# Substitution analysis of a minibinder against ribosomal protein uL18

The starting design is an 83-residue minibinder modelled against bacterial large ribosomal subunit protein uL18, where it lies across the target's β-strands and adjoining loops. All structures and outcomes described here are computed rather than measured.

Target sequence: MARLNKISDRARKVKGTSERPRLAVHKSIRHITAQIVDDEKAVTLAYAVSGKEDKNNVETAKKIGAEIAQKAQAAGIKKVNFDRRRYLYHGKIKALADAARAGGLEF

Starting design: GEPKDVVVRFPDDDDIEERMSKLMRIFEILLEEYGIPGKILFDESEDVYEARIRVSEDVLEELIEKYPEFSELLEKFLEEARQ

Modelled complex:
Amino acid sequence: MARLNKISDRARKVKGTSERPRLAVHKSIRHITAQIVDDEKAVTLAYAVSGKEDKNNVETAKKIGAEIAQKAQAAGIKKVNFDRRRYLYHGKIKALADAARAGGLEF
Amino acid sequence: GEPKDVVVRFPDDDDIEERMSKLMRIFEILLEEYGIPGKILFDESEDVYEARIRVSEDVLEELIEKYPEFSELLEKFLEEARQ
Repeated sequence: MARLNKISDRARKVKGTSERPRLAVHKSIRHITAQIVDDEKAVTLAYAVSGKEDKNNVETAKKIGAEIAQKAQAAGIKKVNFDRRRYLYHGKIKALADAARAGGLEF
Repeated sequence: GEPKDVVVRFPDDDDIEERMSKLMRIFEILLEEYGIPGKILFDESEDVYEARIRVSEDVLEELIEKYPEFSELLEKFLEEARQ
């Protein structure tokens, strides 16, 4: 239980609502992830993560952006608030965001 | 038992995609059948994924019986709930 304070759902600059949920992106050493979160209800509405066959690169980021957009459409979600948190908007993060926009998400 | 906040942590490993697929199915069941929301968090300091639900041991035990295909993951939540 050592990390509860780090993962608190306390307010950050970017928040999602039920009407306009948050598109949150994360990258780890191995994986690129995206999720759509309703911060009002504390619900993860959609989740996409790269698999073991994917390289951790820009092409995979594009794939994940397209996947999260597809899952959002299936859930009836079109408008989101993009949350890049502490990542710079370039490279993999930008590629993910561009692919998500190309897939129909508005932000 | 009384519901409590249960947090299960998962490593950033080769199985994360399959594990997240199963976890999202469990979250769907929890929401639809019990009205219990589930949330995924990422701990950037340790590259660890966390699943958080507010749930009782009784609900988890019922789910393990009803959905044995998810028992491995559900038992992790039950173990944490018993802490």

From the binder's first helix, Ile16 meets target His31, Glu17 meets target Val49 and Gly51, and Met20 and Met24 together cover target Thr44, Tyr47 and Val49. The preceding loop is acidic: Asp12 hydrogen-bonds to target Ser28 and His31, and Asp14 pairs with target Arg30. Around the binder's second strand, the Gly38 and Ile40 backbones hydrogen-bond to target Thr44, Lys39 lies against target Ala42, and Phe42 rests on target His26 and Ser28. In the next loop, Glu44 reaches target Arg86 and Tyr87. Residues belong to the binder unless labelled as the target's, and each variant is built on the best design so far.

(1) Glu17→Asp + Glu44→Gln reduces predicted target engagement relative to the starting design. The shorter Asp17 still reaches target Gly51 but no longer Val49. Gln44 keeps the hydrogen bond to target Tyr87 but, being neutral, gives up the salt bridge to target Arg86. Either loss could contribute, and neither substitution is kept.

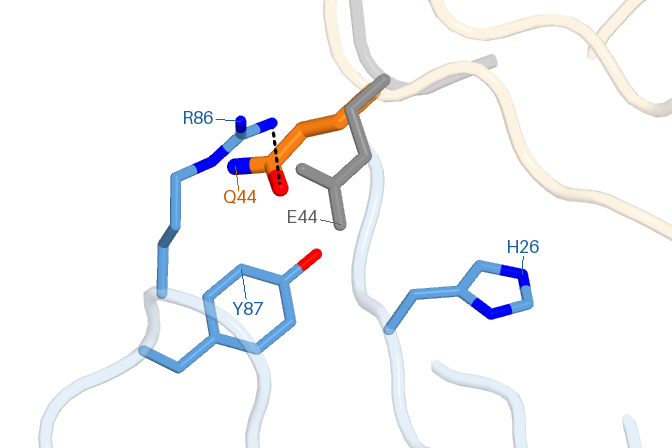
Glu44→Gln near target His26, Arg86 and Tyr87, with the old side chain gray, the new one orange and target residues blue. Here and below, any dashes link polar atoms that lie close in one sampled model; the text follows the consensus of the predictions, so the two can differ.

(2) According to the model, Asp12→Glu + Asp13→Glu likely diminishes binding. Glu12 hydrogen-bonds to target Ser28 but not His31, while position 13 keeps its backbone bond to that histidine. Phe42 and Asp47 leave target Ser28, and Phe42 replaces Tyr49 against target Thr33. Because charge is conserved, added length in this loop is the more plausible cause. The starting design stands.

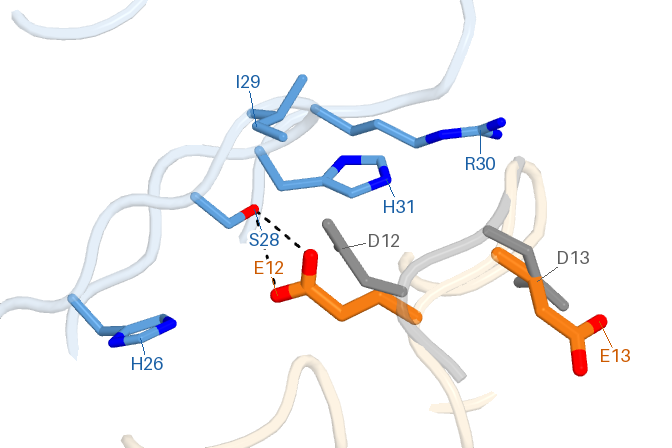
Asp12→Glu + Asp13→Glu beside target Ser28, Arg30 and His31.

(3) Following Asp12→Gln + Gly38→Pro, the complex is predicted to be far less stable. The binder cannot be placed reliably, so no new contacts can be read. Proline lacks an amide hydrogen and restricts the main chain, which might disrupt the backbone pairing of position 38 with target Thr44, although Asp12 also loses its charge. The variant is dropped.

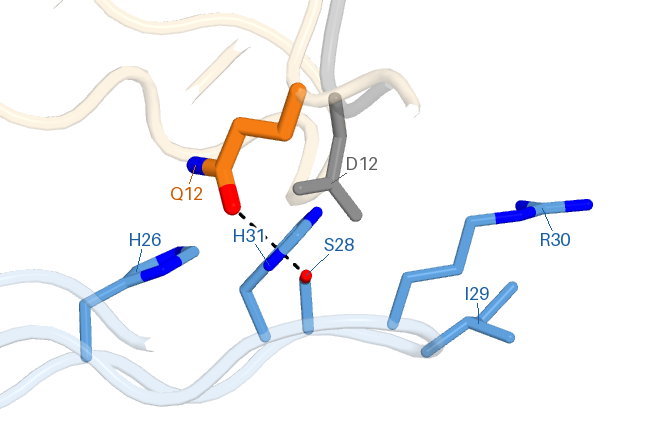
Asp12→Gln with target His26, Ser28, Arg30 and His31.

(4) With Asp13→Tyr + Gly38→Tyr in place, the target is expected to be engaged far less well. Again, no dependable arrangement emerges. Both original loop residues bond through their backbones, Asp13 to target His31 and Gly38 to target Thr44, and a bulky ring may obstruct either close approach. The starting design is retained.

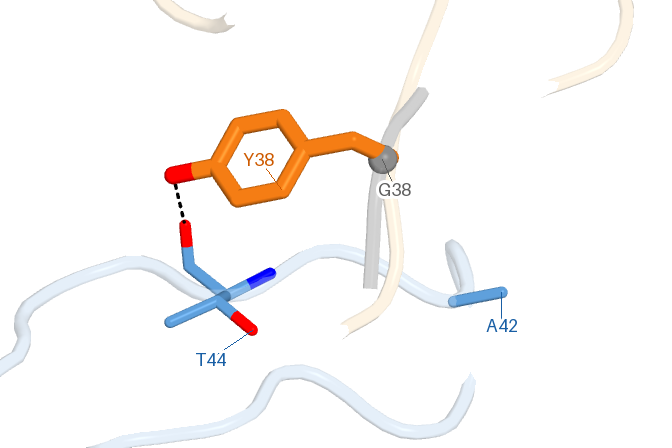
Gly38→Tyr with target Ala42 and Thr44.

(5) The Glu17→Gln + Ser45→Tyr variant is predicted to bind about as tightly as the starting design. Gln17 adds a hydrogen bond to the backbone of target Val49, and Tyr45 reaches from its loop to target Arg86, where serine had no lasting partner. However, the binder shifts, separating Met20 from target Val49 and Lys39 from target Asp39, and Ile40 stops packing against target Thr44. Gains and losses may cancel, and the variant is not adopted.

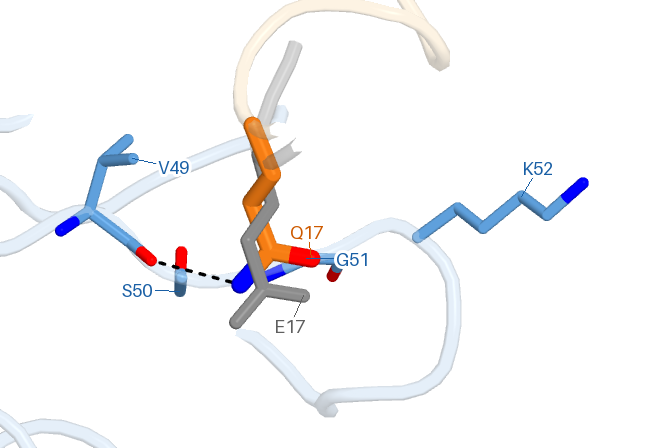
Glu17→Gln beside target Val49, Ser50, Gly51 and Lys52.

(6) In silico, the affinity of the Glu17→Tyr + Asp47→His variant declines. Tyr17 covers target Val49 and Gly51 as glutamate did, so its ring brings no new partner. In the third strand, His47 loses the contact that aspartate made with target Ser28. These modest differences do not clearly identify a cause, and the starting design remains the best so far.

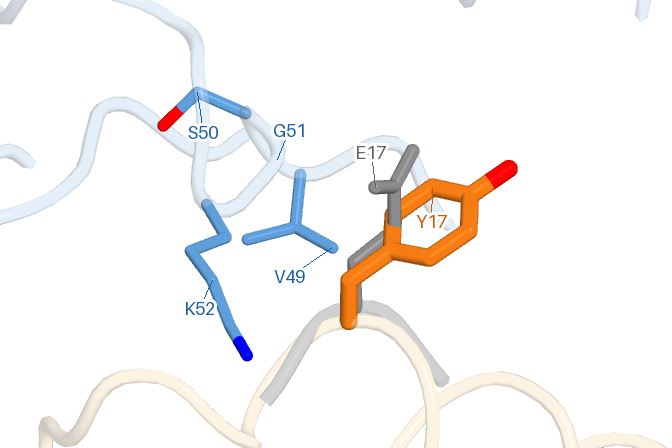
Glu17→Tyr beside target Val49, Ser50, Gly51 and Lys52.

(7) Glu17→Ala + Leu31→Tyr improves predicted target engagement. Ala17 only grazes target Val49, Ser50 and Gly51, while Tyr31, farther along the same helix, brushes target Lys41 where leucine made no stable contact. Ile40 loses its packing against target Thr44, as does Asp47 against target Ser28. The contacts do not explain the gain, though alanine's preference for helices may help. Both substitutions are carried forward.

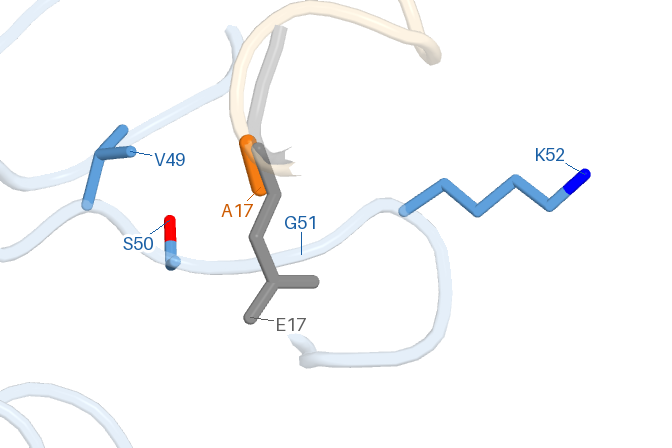
Glu17→Ala beside target Val49, Ser50, Gly51 and Lys52.

(8) The model indicates that Ala17→Val + Glu44→Asp likely diminishes binding greatly relative to variant 7. Val17 rests on target Val49, but β-branched side chains generally suit helices poorly. Glu44 in variant 7 pairs with target Arg85 and Arg86, whereas the shorter aspartate reaches only the former. Met20 and Met24 also part from target Val49 and Ala46, respectively, and the Asp13 backbone releases target His31. Both disturbed helix packing and reduced charge pairing could matter. The variant is discarded.

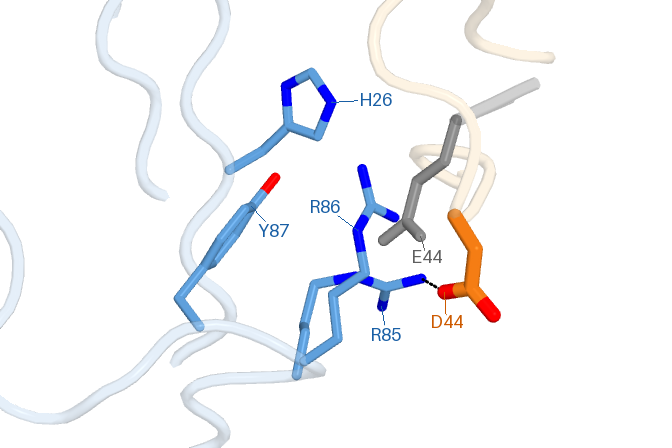
Glu44→Asp near target His26, Arg85, Arg86 and Tyr87.

(9) Following Ser21→Glu + Lys39→Leu, the modelled complex is more stable than that of variant 7. Helix position 21 has no persistent target contact before or after. Leu39 keeps lysine's packing against target Ala42, losing the salt bridge to target Asp39 but also removing a positive charge near target Arg22. The Asp12 backbone gains a hydrogen bond to target Arg30. Relief of repulsion is a plausible explanation, although a contribution from Glu21 cannot be excluded. This becomes the best design so far.

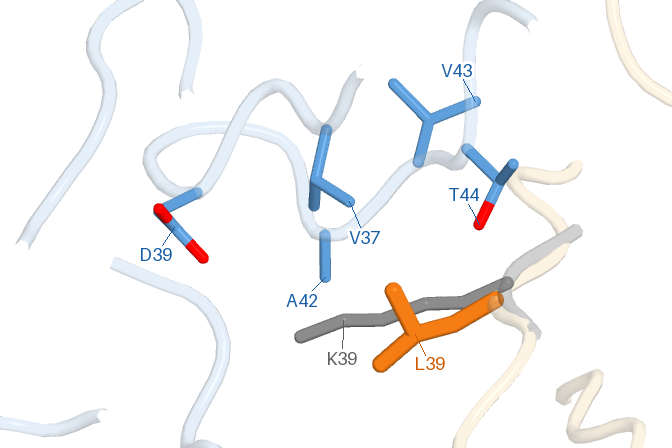
Lys39→Leu near target Val37, Asp39, Ala42 and Thr44.

(10) With Asp13→Leu + Glu44→Gly in place, predicted engagement is far poorer than for variant 9. Glycine removes the side chain that there hydrogen-bonds to target His26 and Tyr87 and pairs with target Arg85. The binder shifts, and position 13 moves from the fringe of target Arg30 and His31 onto target His26 and Ser28. Asp14 leaves target Lys52, and Met24 leaves target Ala46. The leucine packing apparently cannot offset these losses, and neither change is kept.

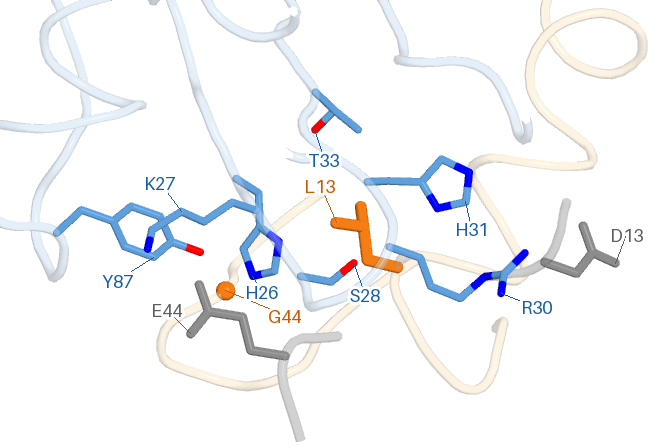
Asp13→Leu + Glu44→Gly with target His26, Ser28, His31 and Tyr87.

(11) The Gly38→Asn + Ile40→Gln variant is computed to bind much more weakly than the best design so far. Asn38 loses the backbone pairing with target Thr44 and merely skims target Ala42 and Val43. Gln40 retains neither the backbone bonds to target Gln35 and Thr44 nor the packing against target Tyr47. The binder moves, adding Asp12 contacts but lifting Pro37 from target Val43 and Met24 from target Ala46. Detachment of this segment probably underlies the decline, and variant 9 stands.

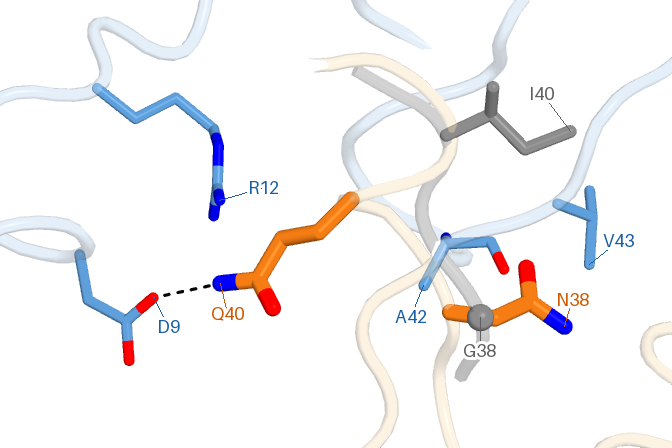
Gly38→Asn + Ile40→Gln, with the old binder overlaid on the new pose, near target Asp9, Arg12, Ala42 and Val43.

(12) In silico, the affinity of the Ile40→Leu + Asp47→Phe variant falls sharply. Leu40 preserves the backbone hydrogen bonds but loses target Tyr47, and Met24 separates from target Ala46. Phe47 makes only glancing contact with target Ser28, where aspartate sat closely. Side-chain shape may matter at position 40, though a large nonpolar ring beside the serine could also be responsible. The variant is set aside.

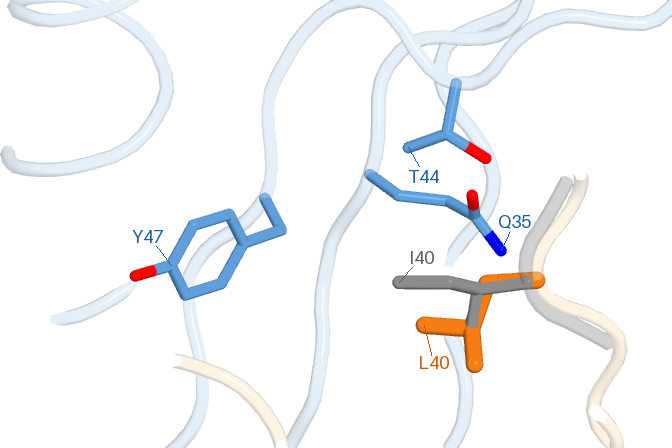
Ile40→Leu with target Gln35, Thr44 and Tyr47.

(13) Leu41→Ile + Phe42→Pro leaves predicted target engagement comparable to that of the best design so far. In the second strand, Ile41 gives up target Ile7, and Pro42 keeps target His26 but not Ser28. Ile40 gains packing against target Thr44, and Ile16 replaces Met20 on target Val49. The lost contacts thus appear dispensable or compensated in this pairing. Variant 9 is retained.

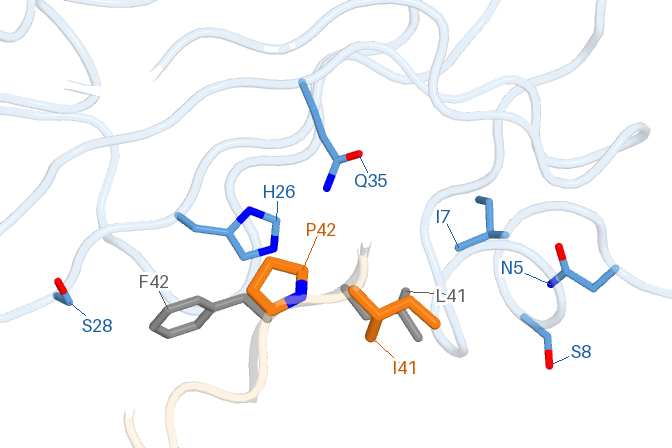
Leu41→Ile + Phe42→Pro near target Ile7, His26, Ser28 and Gln35.

(14) By the model's account, Ile40→Phe + Phe42→Ile likely weakens binding severely. Phe40 keeps the backbone bonds and lies against target Thr44 and Tyr47, but Met24 loses target Thr44 and Ala46. Ile42 contacts only target His26, as proline did without net cost in variant 13. This suggests that the larger ring at position 40 crowds out Met24, although neither change is isolated. Both are dropped.

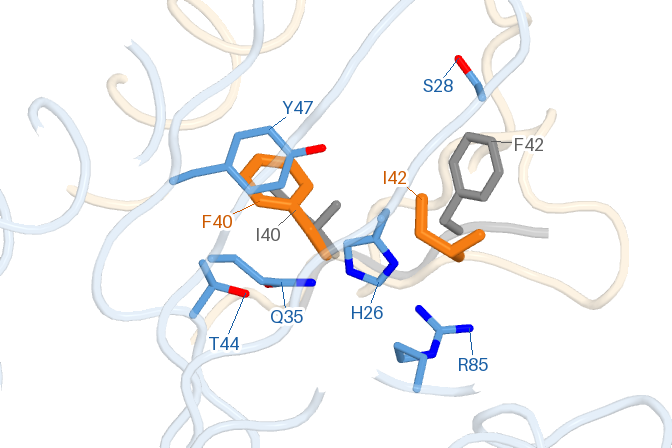
Ile40→Phe + Phe42→Ile with target His26, Gln35, Thr44 and Tyr47.

(15) Following Met24→Ala + Phe42→Pro, the complex is expected to be much less stable, and the binder's position cannot be assigned reliably. Alanine is too short to reproduce methionine's reach across target Thr44, Ala46 and Tyr47. Since Pro42 is tolerated alongside Ile41 in variant 13, the loss of Met24 is the likelier cause. Variant 9 remains the best so far.

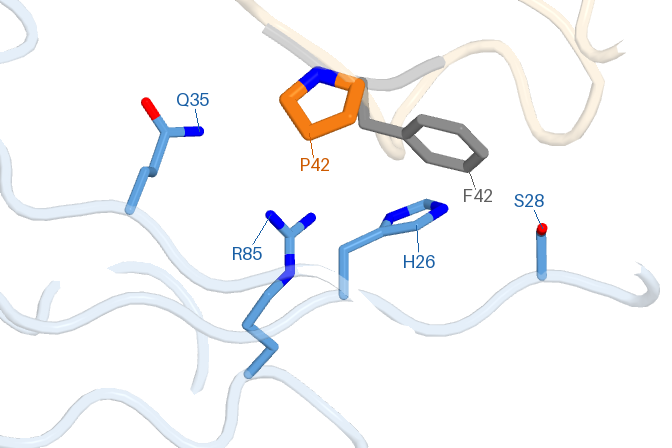
Phe42→Pro with target His26, Ser28, Gln35 and Arg85.

(16) With Asp12→Glu + Asp47→Gly in place, the target is predicted to be engaged less well. Here Glu12 keeps the hydrogen bonds to target Ser28, Arg30 and His31. Gly47 loses target Ser28, while Tyr49 gains a hydrogen bond to target Thr33. The contacts explain little, but glycine may loosen the third strand, and the longer glutamate may be costlier to hold still. The variant is not kept.

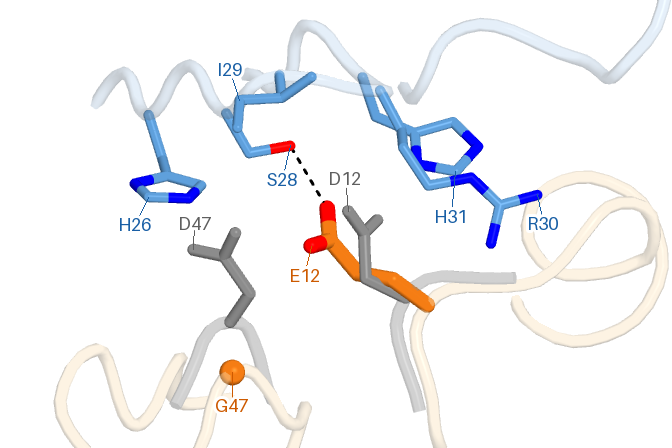
Asp12→Glu + Asp47→Gly near target Ser28, Ile29, Arg30 and His31.

(17) The Asp13→Asn + Ile40→Phe variant is modelled as binding more weakly than the best design so far. Asn13, like aspartate, only skirts target Arg30 and His31. Phe40 keeps its backbone bonds but packs against target Thr44 instead of Tyr47, and Met24 again loses target Thr44 and Ala46. This repetition supports the crowding interpretation. New hydrogen bonds from Asp12 and Asp47 to the target backbone seem insufficient to compensate, and the variant is dropped.

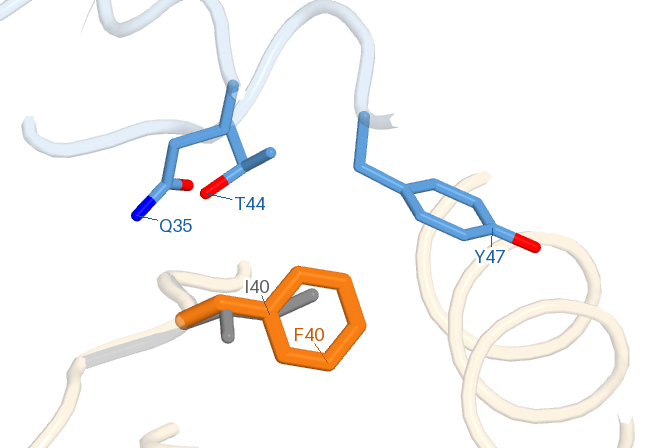
Ile40→Phe with target Gln35, Thr44 and Tyr47.

(18) In silico, the affinity of the Asp12→Glu + Leu41→Ile variant declines. Glu12 bonds to target His26 and Ser28, abandoning target Arg30 and His31, and Ile41 loses target Ile7. Ile16 replaces Met20 on target Val49, and Met24 leaves target Ala46. Ile41 is tolerated in variant 13, whereas every Glu12 variant fares worse, so position 12 is the more probable cause. Neither substitution is adopted.

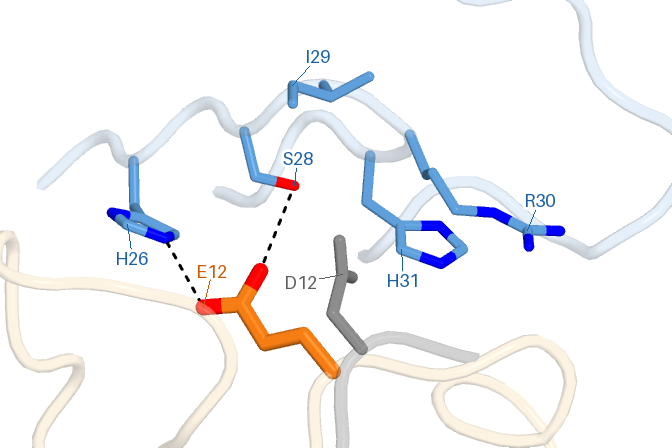
Asp12→Glu beside target His26, Ser28, Arg30 and His31.

The best design overall is variant 9, which carries Glu17→Ala + Ser21→Glu + Leu31→Tyr + Lys39→Leu and is predicted to bind far better than the starting design.

Final design: GEPKDVVVRFPDDDDIAERMEKLMRIFEILYEEYGIPGLILFDESEDVYEARIRVSEDVLEELIEKYPEFSELLEKFLEEARQ

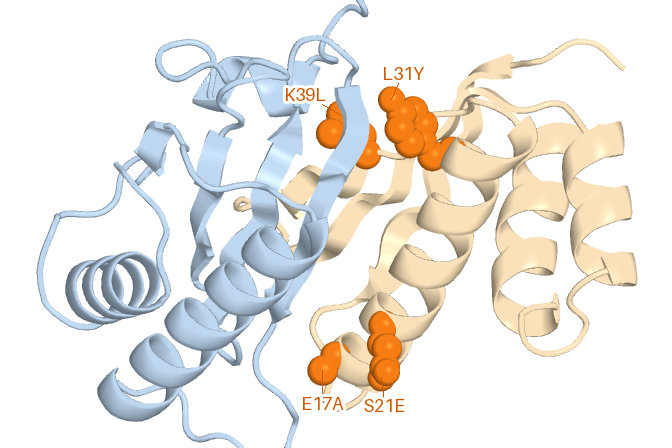
The final complex, with the target pale blue, the binder pale orange and side chains that differ from the start as orange spheres.

For this target, the predictions favor a nonpolar core flanked by acidic loops. Met20, Met24 and Ile40 cover the target strand from Thr44 to Val49, while the Gly38 and Ile40 backbones secure the hydrogen bonds around target Thr44 and Gln35. The preferred residues appear to be a long, flexible hydrophobic one at 24, glycine at 38 and isoleucine at 40. On the flanks, a short carboxylate at 12 suits target Ser28 and His31, Asp14 complements target Arg30, and a longer carboxylate at 44 reaches target His26, Arg85 and Tyr87. Alanine at 17 with tyrosine at 31, and leucine at 39 with glutamate at 21, are favored as pairs, while positions 41 and 42 show some latitude. Because every substitution has a partner, these individual preferences remain inferences. The predictions argue against truncating Met24, enlarging Gly38, lengthening Asp12, shortening or neutralizing Glu44, and replacing Ile40 or Asp47.